# Nanobody variants against a YCII-related domain-containing protein

The starting design was a 124-residue nanobody (VHH) modelled against a YCII-related domain-containing protein.

Target sequence: MKEFALIFRLKDISDFKPSPEQMQERMNWLGGIAAQNKIVDKGNTLLPSPESAKTIQPNNVVTDGPYTEIKEFISGYLVVKAENIEEAVEMAKGNPIFDQVGGSIEVREVLKRD

Starting binder sequence: QVQLVESGGGLVQPGGSLRLSCAASGFTFGYYLDNWVRQPPGKGLEWVSAISWSDGTTYYADSVEGRFTIIRDNDKKMVYLQMTSLKTEDTAVYYCARVDLYDFISGLMWSDPEGQGTQVTVSS

This is the structural model for those sequences.
Amino acid sequence: MKEFALIFRLKDISDFKPSPEQMQERMNWLGGIAAQNKIVDKGNTLLPSPESAKTIQPNNVVTDGPYTEIKEFISGYLVVKAENIEEAVEMAKGNPIFDQVGGSIEVREVLKRD
Amino acid sequence: QVQLVESGGGLVQPGGSLRLSCAASGFTFGYYLDNWVRQPPGKGLEWVSAISWSDGTTYYADSVEGRFTIIRDNDKKMVYLQMTSLKTEDTAVYYCARVDLYDFISGLMWSDPEGQGTQVTVSS
């Protein structure tokens, strides 16, 4: 099996208030993948606050916060295994990030080192 | 880092009451929700209730709304689940879990309770 990084991005979540259905959907998604033994790395959430993130760019430029050139920030990641990228995309489509906050998941194949 | 410890479970008859406790130790930076989830015998995890750090907003699954009340005591660093009108369907191991808002939104790590849980058995 191949390994795929799922990279989560968010825009602005200041008004987000979860519903009971959204709470249940979160529980179901990760649990479903774990039950298939397809979690390689449970990943981490990455904090976007100016206290918790810096961006370093050319010419010794350091700014507070995550890189936001595209008006989005990386909010977290995890690594799954799947037969191919199409399967990894189908696994990611079940995530509830798309419903309310306009987030995205980027699916990237991990370079396997032998 | 935070540690969460559940207690207060037991055996009760239908219609009875229990109060579950969740003791938090350590520090959590940022905004989060404290949650109760449960695992009925032979079934997967089921979300029960949540309370938001930011404004104290409470949330309940349909199956428990009106019967259960989630309560936060900031001075004691405790979260409680006051259960009333208990039914046999409420029989489960109950866990508390603290979920950062960003974890919740992205669906990462939310469904992985770390404690031992506390058993609630509702039977005649």

Every structure and outcome here was computed, and none was verified by experiment. Numbering runs sequentially along each chain and follows no antibody scheme.

The binder's long CDR3 loop lay across a largely nonpolar surface. Its Phe104 sat among target Phe16, Pro18, Gln22, Met23 and Arg26, and its Ile105 against target Leu10, Ile13 and Phe16, both making backbone hydrogen bonds to Arg26. Binder Ser106 and Leu108 reached the target's strands around Phe8, while binder Asp103 hydrogen-bonded to target Thr45. From the binder's framework, Val37, Leu45 and Trp47 covered the target helix bearing Pro20, Met23 and Met27.

Each trial was compared with the parent sequence, the best design up to that point.

## Trial 1: Y102L/L108E/W110M

Y102L/L108E/W110M was predicted to weaken binding. Binder Tyr102 had rested on target Ile13 and Pro48, Leu108 on target Phe8, Gly76 and Leu78, and Trp110 on target Met27. The variant could not be placed reliably. A charge facing the nonpolar strands was a plausible cause, though not an isolated one.

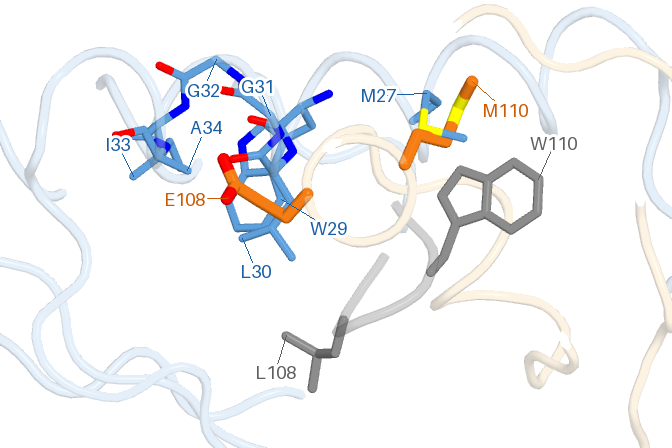
L108E and W110M, overlaid on the parent's pose near target Met27, Trp29 and Leu30, with old side chains gray, new ones orange and target residues blue. Each close-up shows one of several predicted models, with close polar atoms joined by dashes; the text goes by what most predictions agree on, which may be fewer bonds.

## Trial 2: N35I/Y102M

With N35I/Y102M, computed binding stayed level, and the parent sequence was retained. Binder position 35 lost a faint contact with target Met23, and binder Met102 only grazed target Thr45 where tyrosine had met Ile13 and Pro48. The ring therefore seemed dispensable in this pairing.

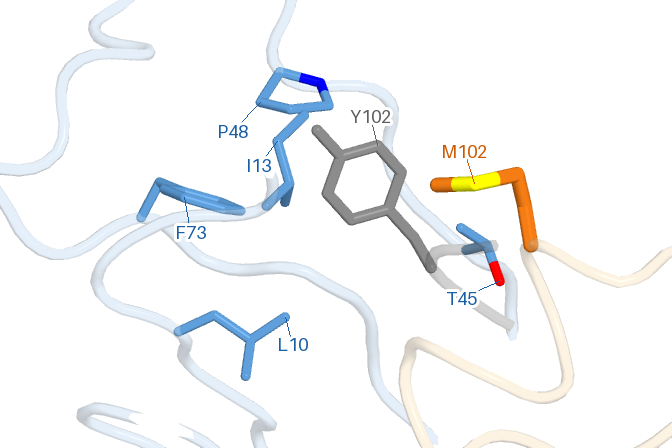
Y102M beside target Ile13, Thr45 and Pro48.

## Trial 3: F104E/I105M/G107S

The F104E/I105M/G107S variant ranked lower. Its pose was too uncertain to read. Glutamate replaced the binder ring lying between target Phe16 and Met23, and serine added bulk where binder Gly107 had skimmed target Trp29 and Leu30. Either edit, or the more flexible methionine, could have disturbed the fit.

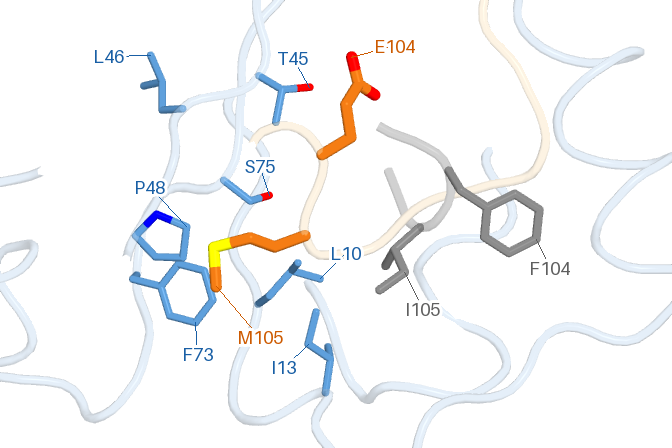
I105M and F104E, superimposed on the parent's pose, with target Leu10, Ile13 and Thr45.

## Trial 4: L33D/L108N

Computed binding went down with L33D/L108N. Binder Leu33 had only brushed target Pro18, whereas Leu108 had lain against the target's strands. No dependable pose emerged, so the loss of nonpolar packing remained an inference.

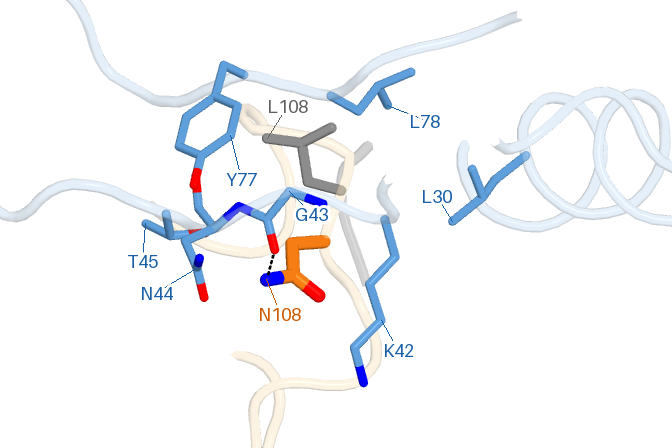
L108N near target Thr45, Tyr77 and Leu78.

## Trial 5: L33E/D100I

L33E/D100I gave weaker predicted binding. Binder Leu33 had been marginal at target Pro18, binder Asp100 had no consistent partner, and the variant's placement was unresolved. The contacts did not explain the decline.

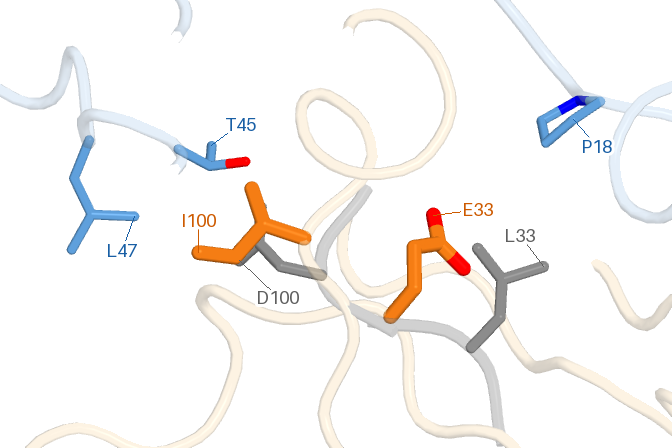
D100I and L33E with target Pro18, Thr45 and Leu47.

## Trial 6: Y59W/L108E

After Y59W/L108E, the modelled interaction got weaker. Binder Tyr59 had leaned on target Pro18, but the new contacts could not be trusted. As in trials 1 and 4, a polar replacement for binder Leu108 accompanied a decline. This suggested that target Phe8 and Leu78 preferred a hydrocarbon neighbour, although other edits were always present.

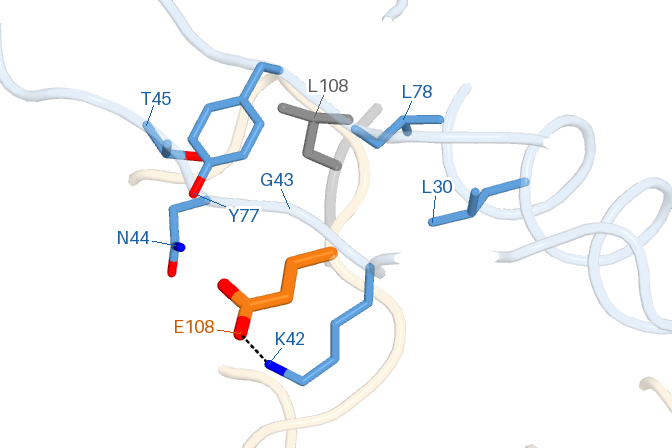
L108E near target Lys42, Tyr77 and Leu78.

## Trial 7: D103H/I105F

D103H/I105F ranked below the parent sequence. The variant found no clear seat on the target. Histidine replaced the binder aspartate bonded to target Thr45, while phenylalanine may have crowded target Leu10, Ile13 and Phe16, where isoleucine had fitted. Their effects could not be separated.

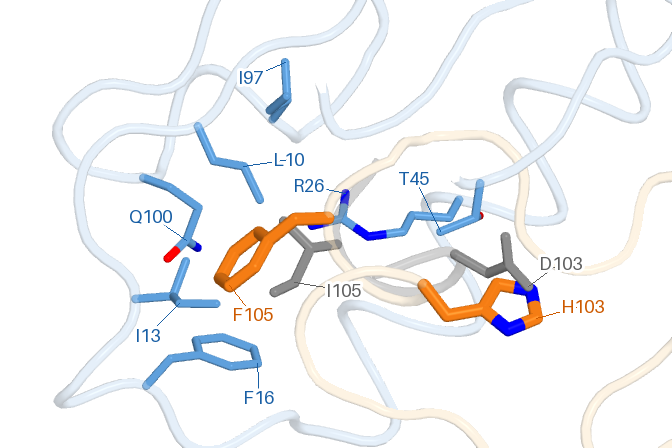
I105F and D103H among target Leu10, Ile13, Phe16 and Thr45.

## Trial 8: F104L/L108I

F104L/L108I left predicted binding essentially unchanged and was not carried forward. Binder Leu104 kept target Phe16, Met23 and Arg26, including the backbone hydrogen bond, but gave up Pro18 and Gln22. Binder Ile108 held the old strand contacts and added target Tyr77. Both sites apparently accepted another hydrophobic shape.

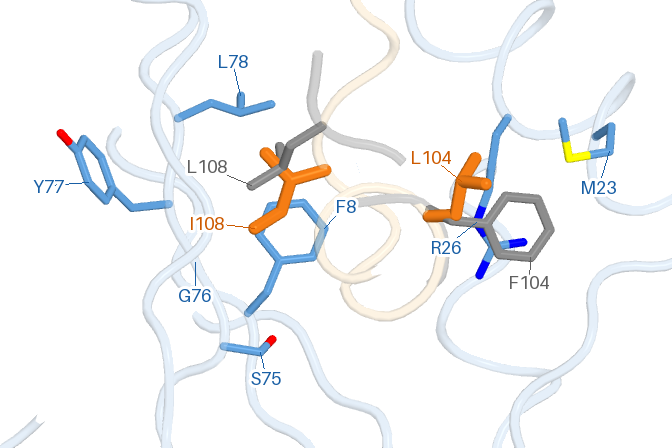
L108I and F104L with target Phe8, Met23, Arg26 and Leu78.

## Trial 9: Y59F/L101A

Y59F/L101A lowered computed binding. One edit removed the hydroxyl from the binder ring beside target Pro18, and the other shortened a leucine that had only just reached target Phe16. Without a credible pose, neither could be singled out.

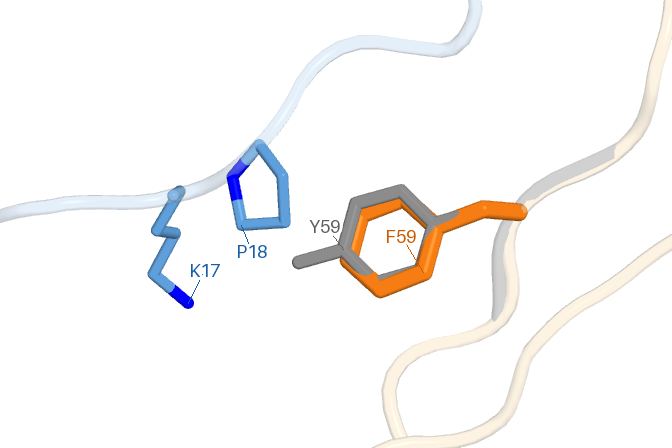
Y59F, laid over the parent's pose, beside target Lys17 and Pro18.

## Trial 10: D100L/Y102R/M109I

For D100L/Y102R/M109I, predicted binding was weaker. Binder Asp100 had lacked a stable contact, Tyr102 had met target Ile13 and Pro48, and Met109 had grazed target Leu30. Arginine may have suited the tyrosine's nonpolar neighbours poorly, but the variant's geometry was too uncertain to tell.

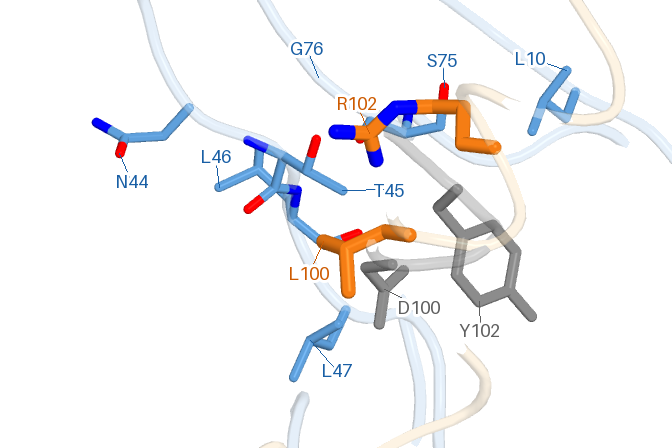
Y102R and D100L, overlaid on the parent's pose, near target Leu10, Thr45 and Leu47.

## Trial 11: L101I

L101I was predicted to strengthen binding, and the variant became the parent sequence. Binder Ile101 settled against target Phe16, which leucine had scarcely reached, and binder Ile105 picked up target Gln100. Isoleucine is the same size as leucine but branches nearer the backbone, so a better shape match to the ring was the likely explanation.

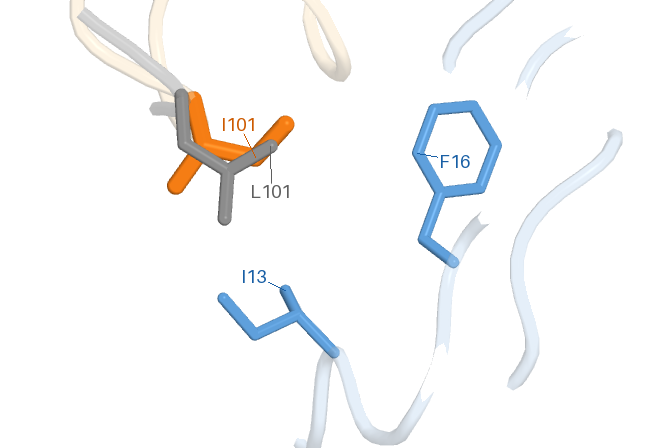
L101I beside target Ile13 and Phe16.

## Trial 12: F104P

With F104P, computed binding went down sharply. Binder Phe104 had contacted target Phe16, Pro18, Met23 and Arg26, with a backbone hydrogen bond to the last. The variant had no reliable pose. Although nonpolar, proline restricts the backbone and lacks an amide hydrogen, so it may have distorted the loop.

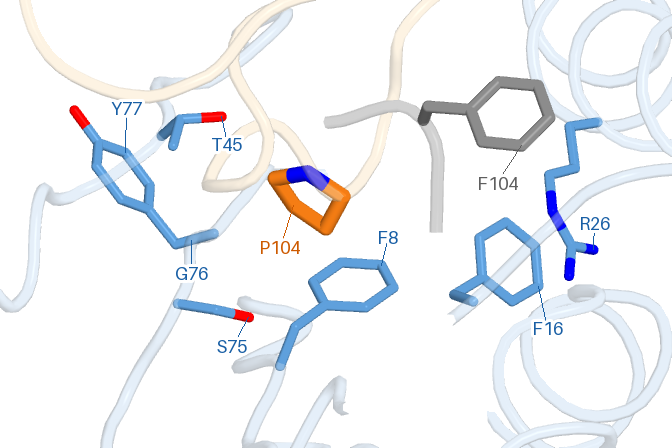
F104P, superimposed on the parent's pose, with target Phe8, Phe16 and Arg26.

## Trial 13: F104S/S106G

F104S/S106G ranked far lower. The binder lost both its ring against target Phe16 and Met23 and the serine side chain that had met target Phe8. Less hydrophobic surface and a floppier loop were both possible causes, since no trustworthy arrangement was found.

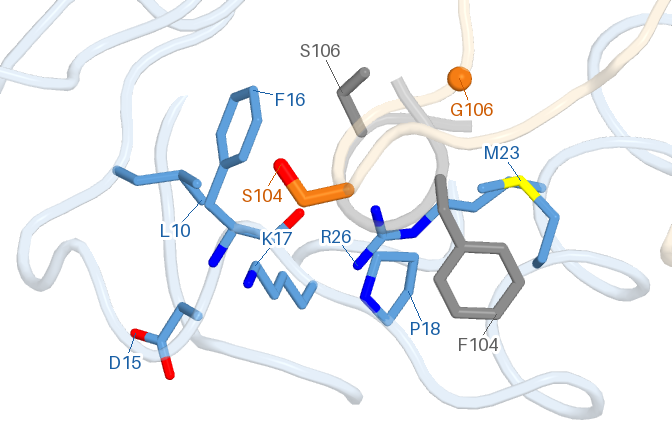
F104S and S106G near target Leu10, Phe16, Met23 and Arg26.

## Trial 14: F104V

F104V made little difference to predicted binding, so the parent sequence stood. Binder Val104 still touched target Phe16, Pro18 and Met23 and kept the backbone bond to Arg26. Nearby, binder Ser106 left target Phe8 and bonded to Thr45, while binder Gly107 took over the backbone bond to target Asn95. Position 104 evidently did not need an aromatic ring.

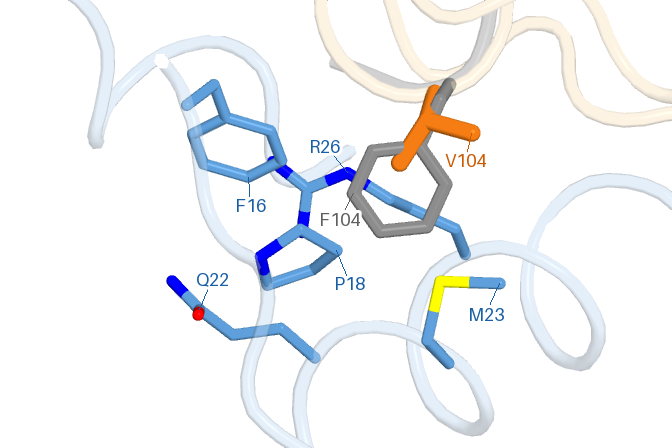
F104V among target Phe16, Pro18, Met23 and Arg26.

## Trial 15: I105V/S106I/S111W

I105V/S106I/S111W made the modelled interaction stronger, and all three edits were carried forward. Binder Ile106 kept serine's contact with target Phe8 and backbone bond to Asn95, and also reached Leu10, Ser75 and Ile97. Binder Val105 stayed on target Leu10, Ile13 and Phe16, lost Gln100 and made a backbone bond to Arg26. Binder Trp111 lay on target Met27, whereas serine had met Leu30. Fuller nonpolar packing at 106 was an attractive explanation, but no variant isolated it.

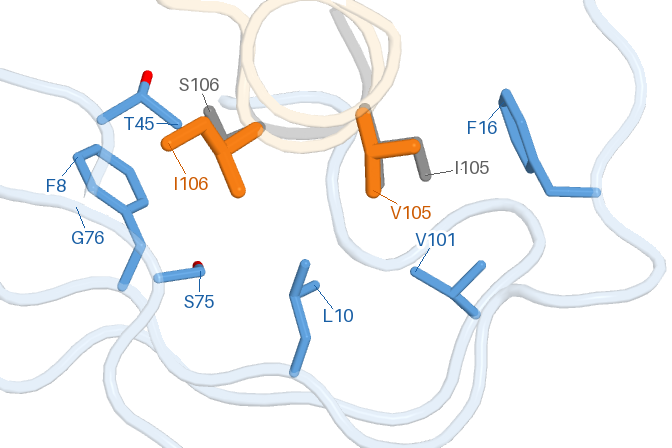
I105V and S106I with target Phe8, Leu10, Phe16 and Ser75.

## Trial 16: D100S/F104L

Computed binding went up with D100S/F104L, giving a new parent sequence. Binder position 100 had no persistent target contact before or after. Binder Leu104 retained target Phe16, Met23 and Arg26 while releasing Pro18 and Gln22, and binder Leu45 gained a backbone hydrogen bond to target Gln24. F104L had been part of a neutral pair in trial 8, so the gain might have reflected Ser100 or the altered loop around it. The contacts did not settle which.

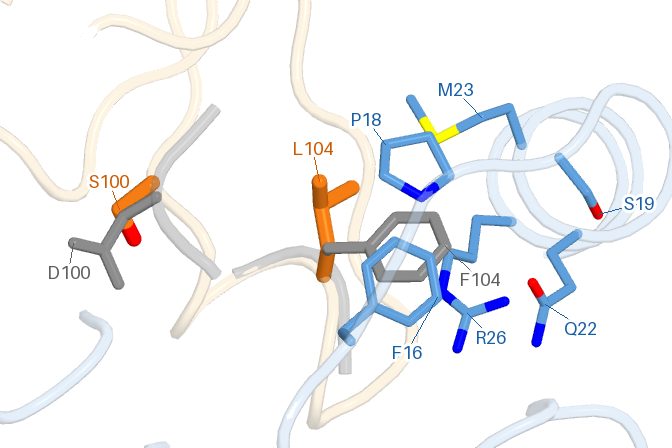
F104L and D100S with target Phe16, Pro18, Met23 and Arg26.

## Trial 17: I101W

I101W weakened predicted binding. Both binder side chains lay against target Phe16, so the contacts offered no clear cause. With isoleucine ranking above both leucine and tryptophan, shape appeared to matter more here than size.

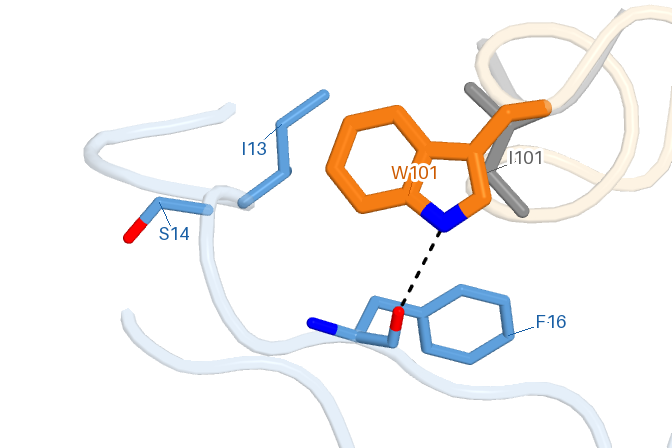
I101W beside target Ile13, Ser14 and Phe16.

## Trial 18: N35Y

The N35Y variant ranked lower. Binder Asn35 had lightly touched target Met23, whereas tyrosine found no lasting partner. Binder Leu104 lost its packing against target Arg26, although neighbouring residues gained contacts with target Ile13, Pro18 and Thr45. The larger side chain may have shifted CDR3 indirectly.

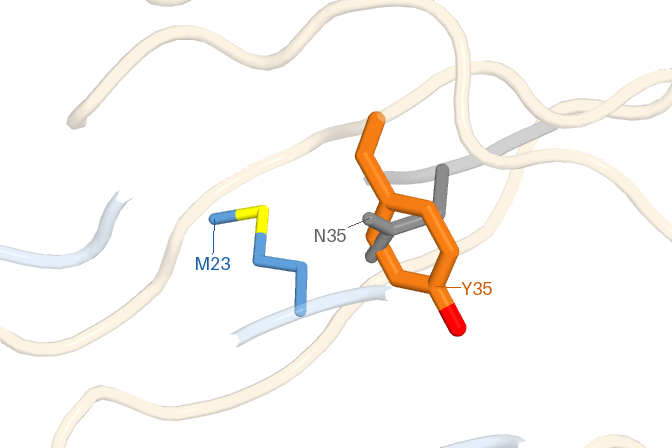
N35Y near target Met23.

## Trial 19: D103N

D103N was predicted to weaken binding greatly. Binder Asn103 still hydrogen-bonded to target Thr45, and binder Leu104 even gained target Pro18, so the contacts did not account for the drop. Asparagine is nearly the same shape as aspartate but neutral, which suggested that the carboxylate supplied a better hydrogen bond or a useful charge.

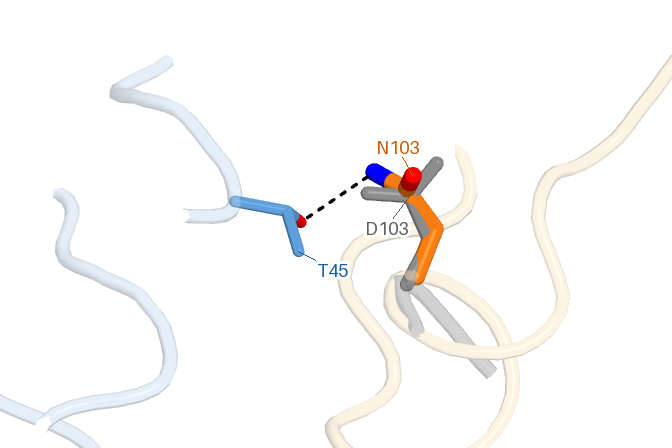
D103N beside target Thr45.

## The design with D100S/L101I/F104L/I105V/S106I/S111W

The best design overall came from trial 16 and included the edits kept in trials 11 and 15. It ranked far higher than the start, and its interface was predicted with moderate confidence.

Final binder sequence: QVQLVESGGGLVQPGGSLRLSCAASGFTFGYYLDNWVRQPPGKGLEWVSAISWSDGTTYYADSVEGRFTIIRDNDKKMVYLQMTSLKTEDTAVYYCARVSIYDLVIGLMWWDPEGQGTQVTVSS

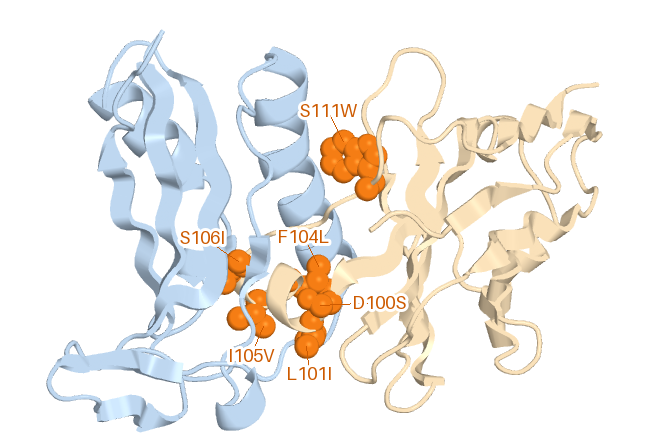
The whole final complex, with the target pale blue, the binder pale orange and side chains that differ from the start as orange spheres.

## What this target wants from a binder

The predictions favored a CDR3 of compact, branched hydrophobic residues. Binder Ile101, Leu104 and Val105 gathered around target Phe16, while binder Ile106 fitted against target Phe8, Leu10, Ser75 and Ile97. Among these, only Ile101 showed a benefit as a single edit, and position 104 accepted phenylalanine, leucine or valine. Binder Val37, Leu45, Trp47, Met109, Trp110 and Trp111 supplied further nonpolar cover along the target's helical stretch from Pro20 to Gly31.

The favored polar feature was aspartate at binder position 103, facing target Thr45. It was accompanied by backbone hydrogen bonds from binder 104 to target Arg26, binder 106 to target Asn95, and binder 45 and 47 to target Gln24.

In the binder, the predictions argued most strongly against asparagine at 103 and proline at 104, and also against tryptophan at 101 and tyrosine at 35. Polar or charged side chains at 104 and 108 appeared only in lower-ranked variants, always alongside other edits, so the evidence leaned toward keeping both positions hydrophobic.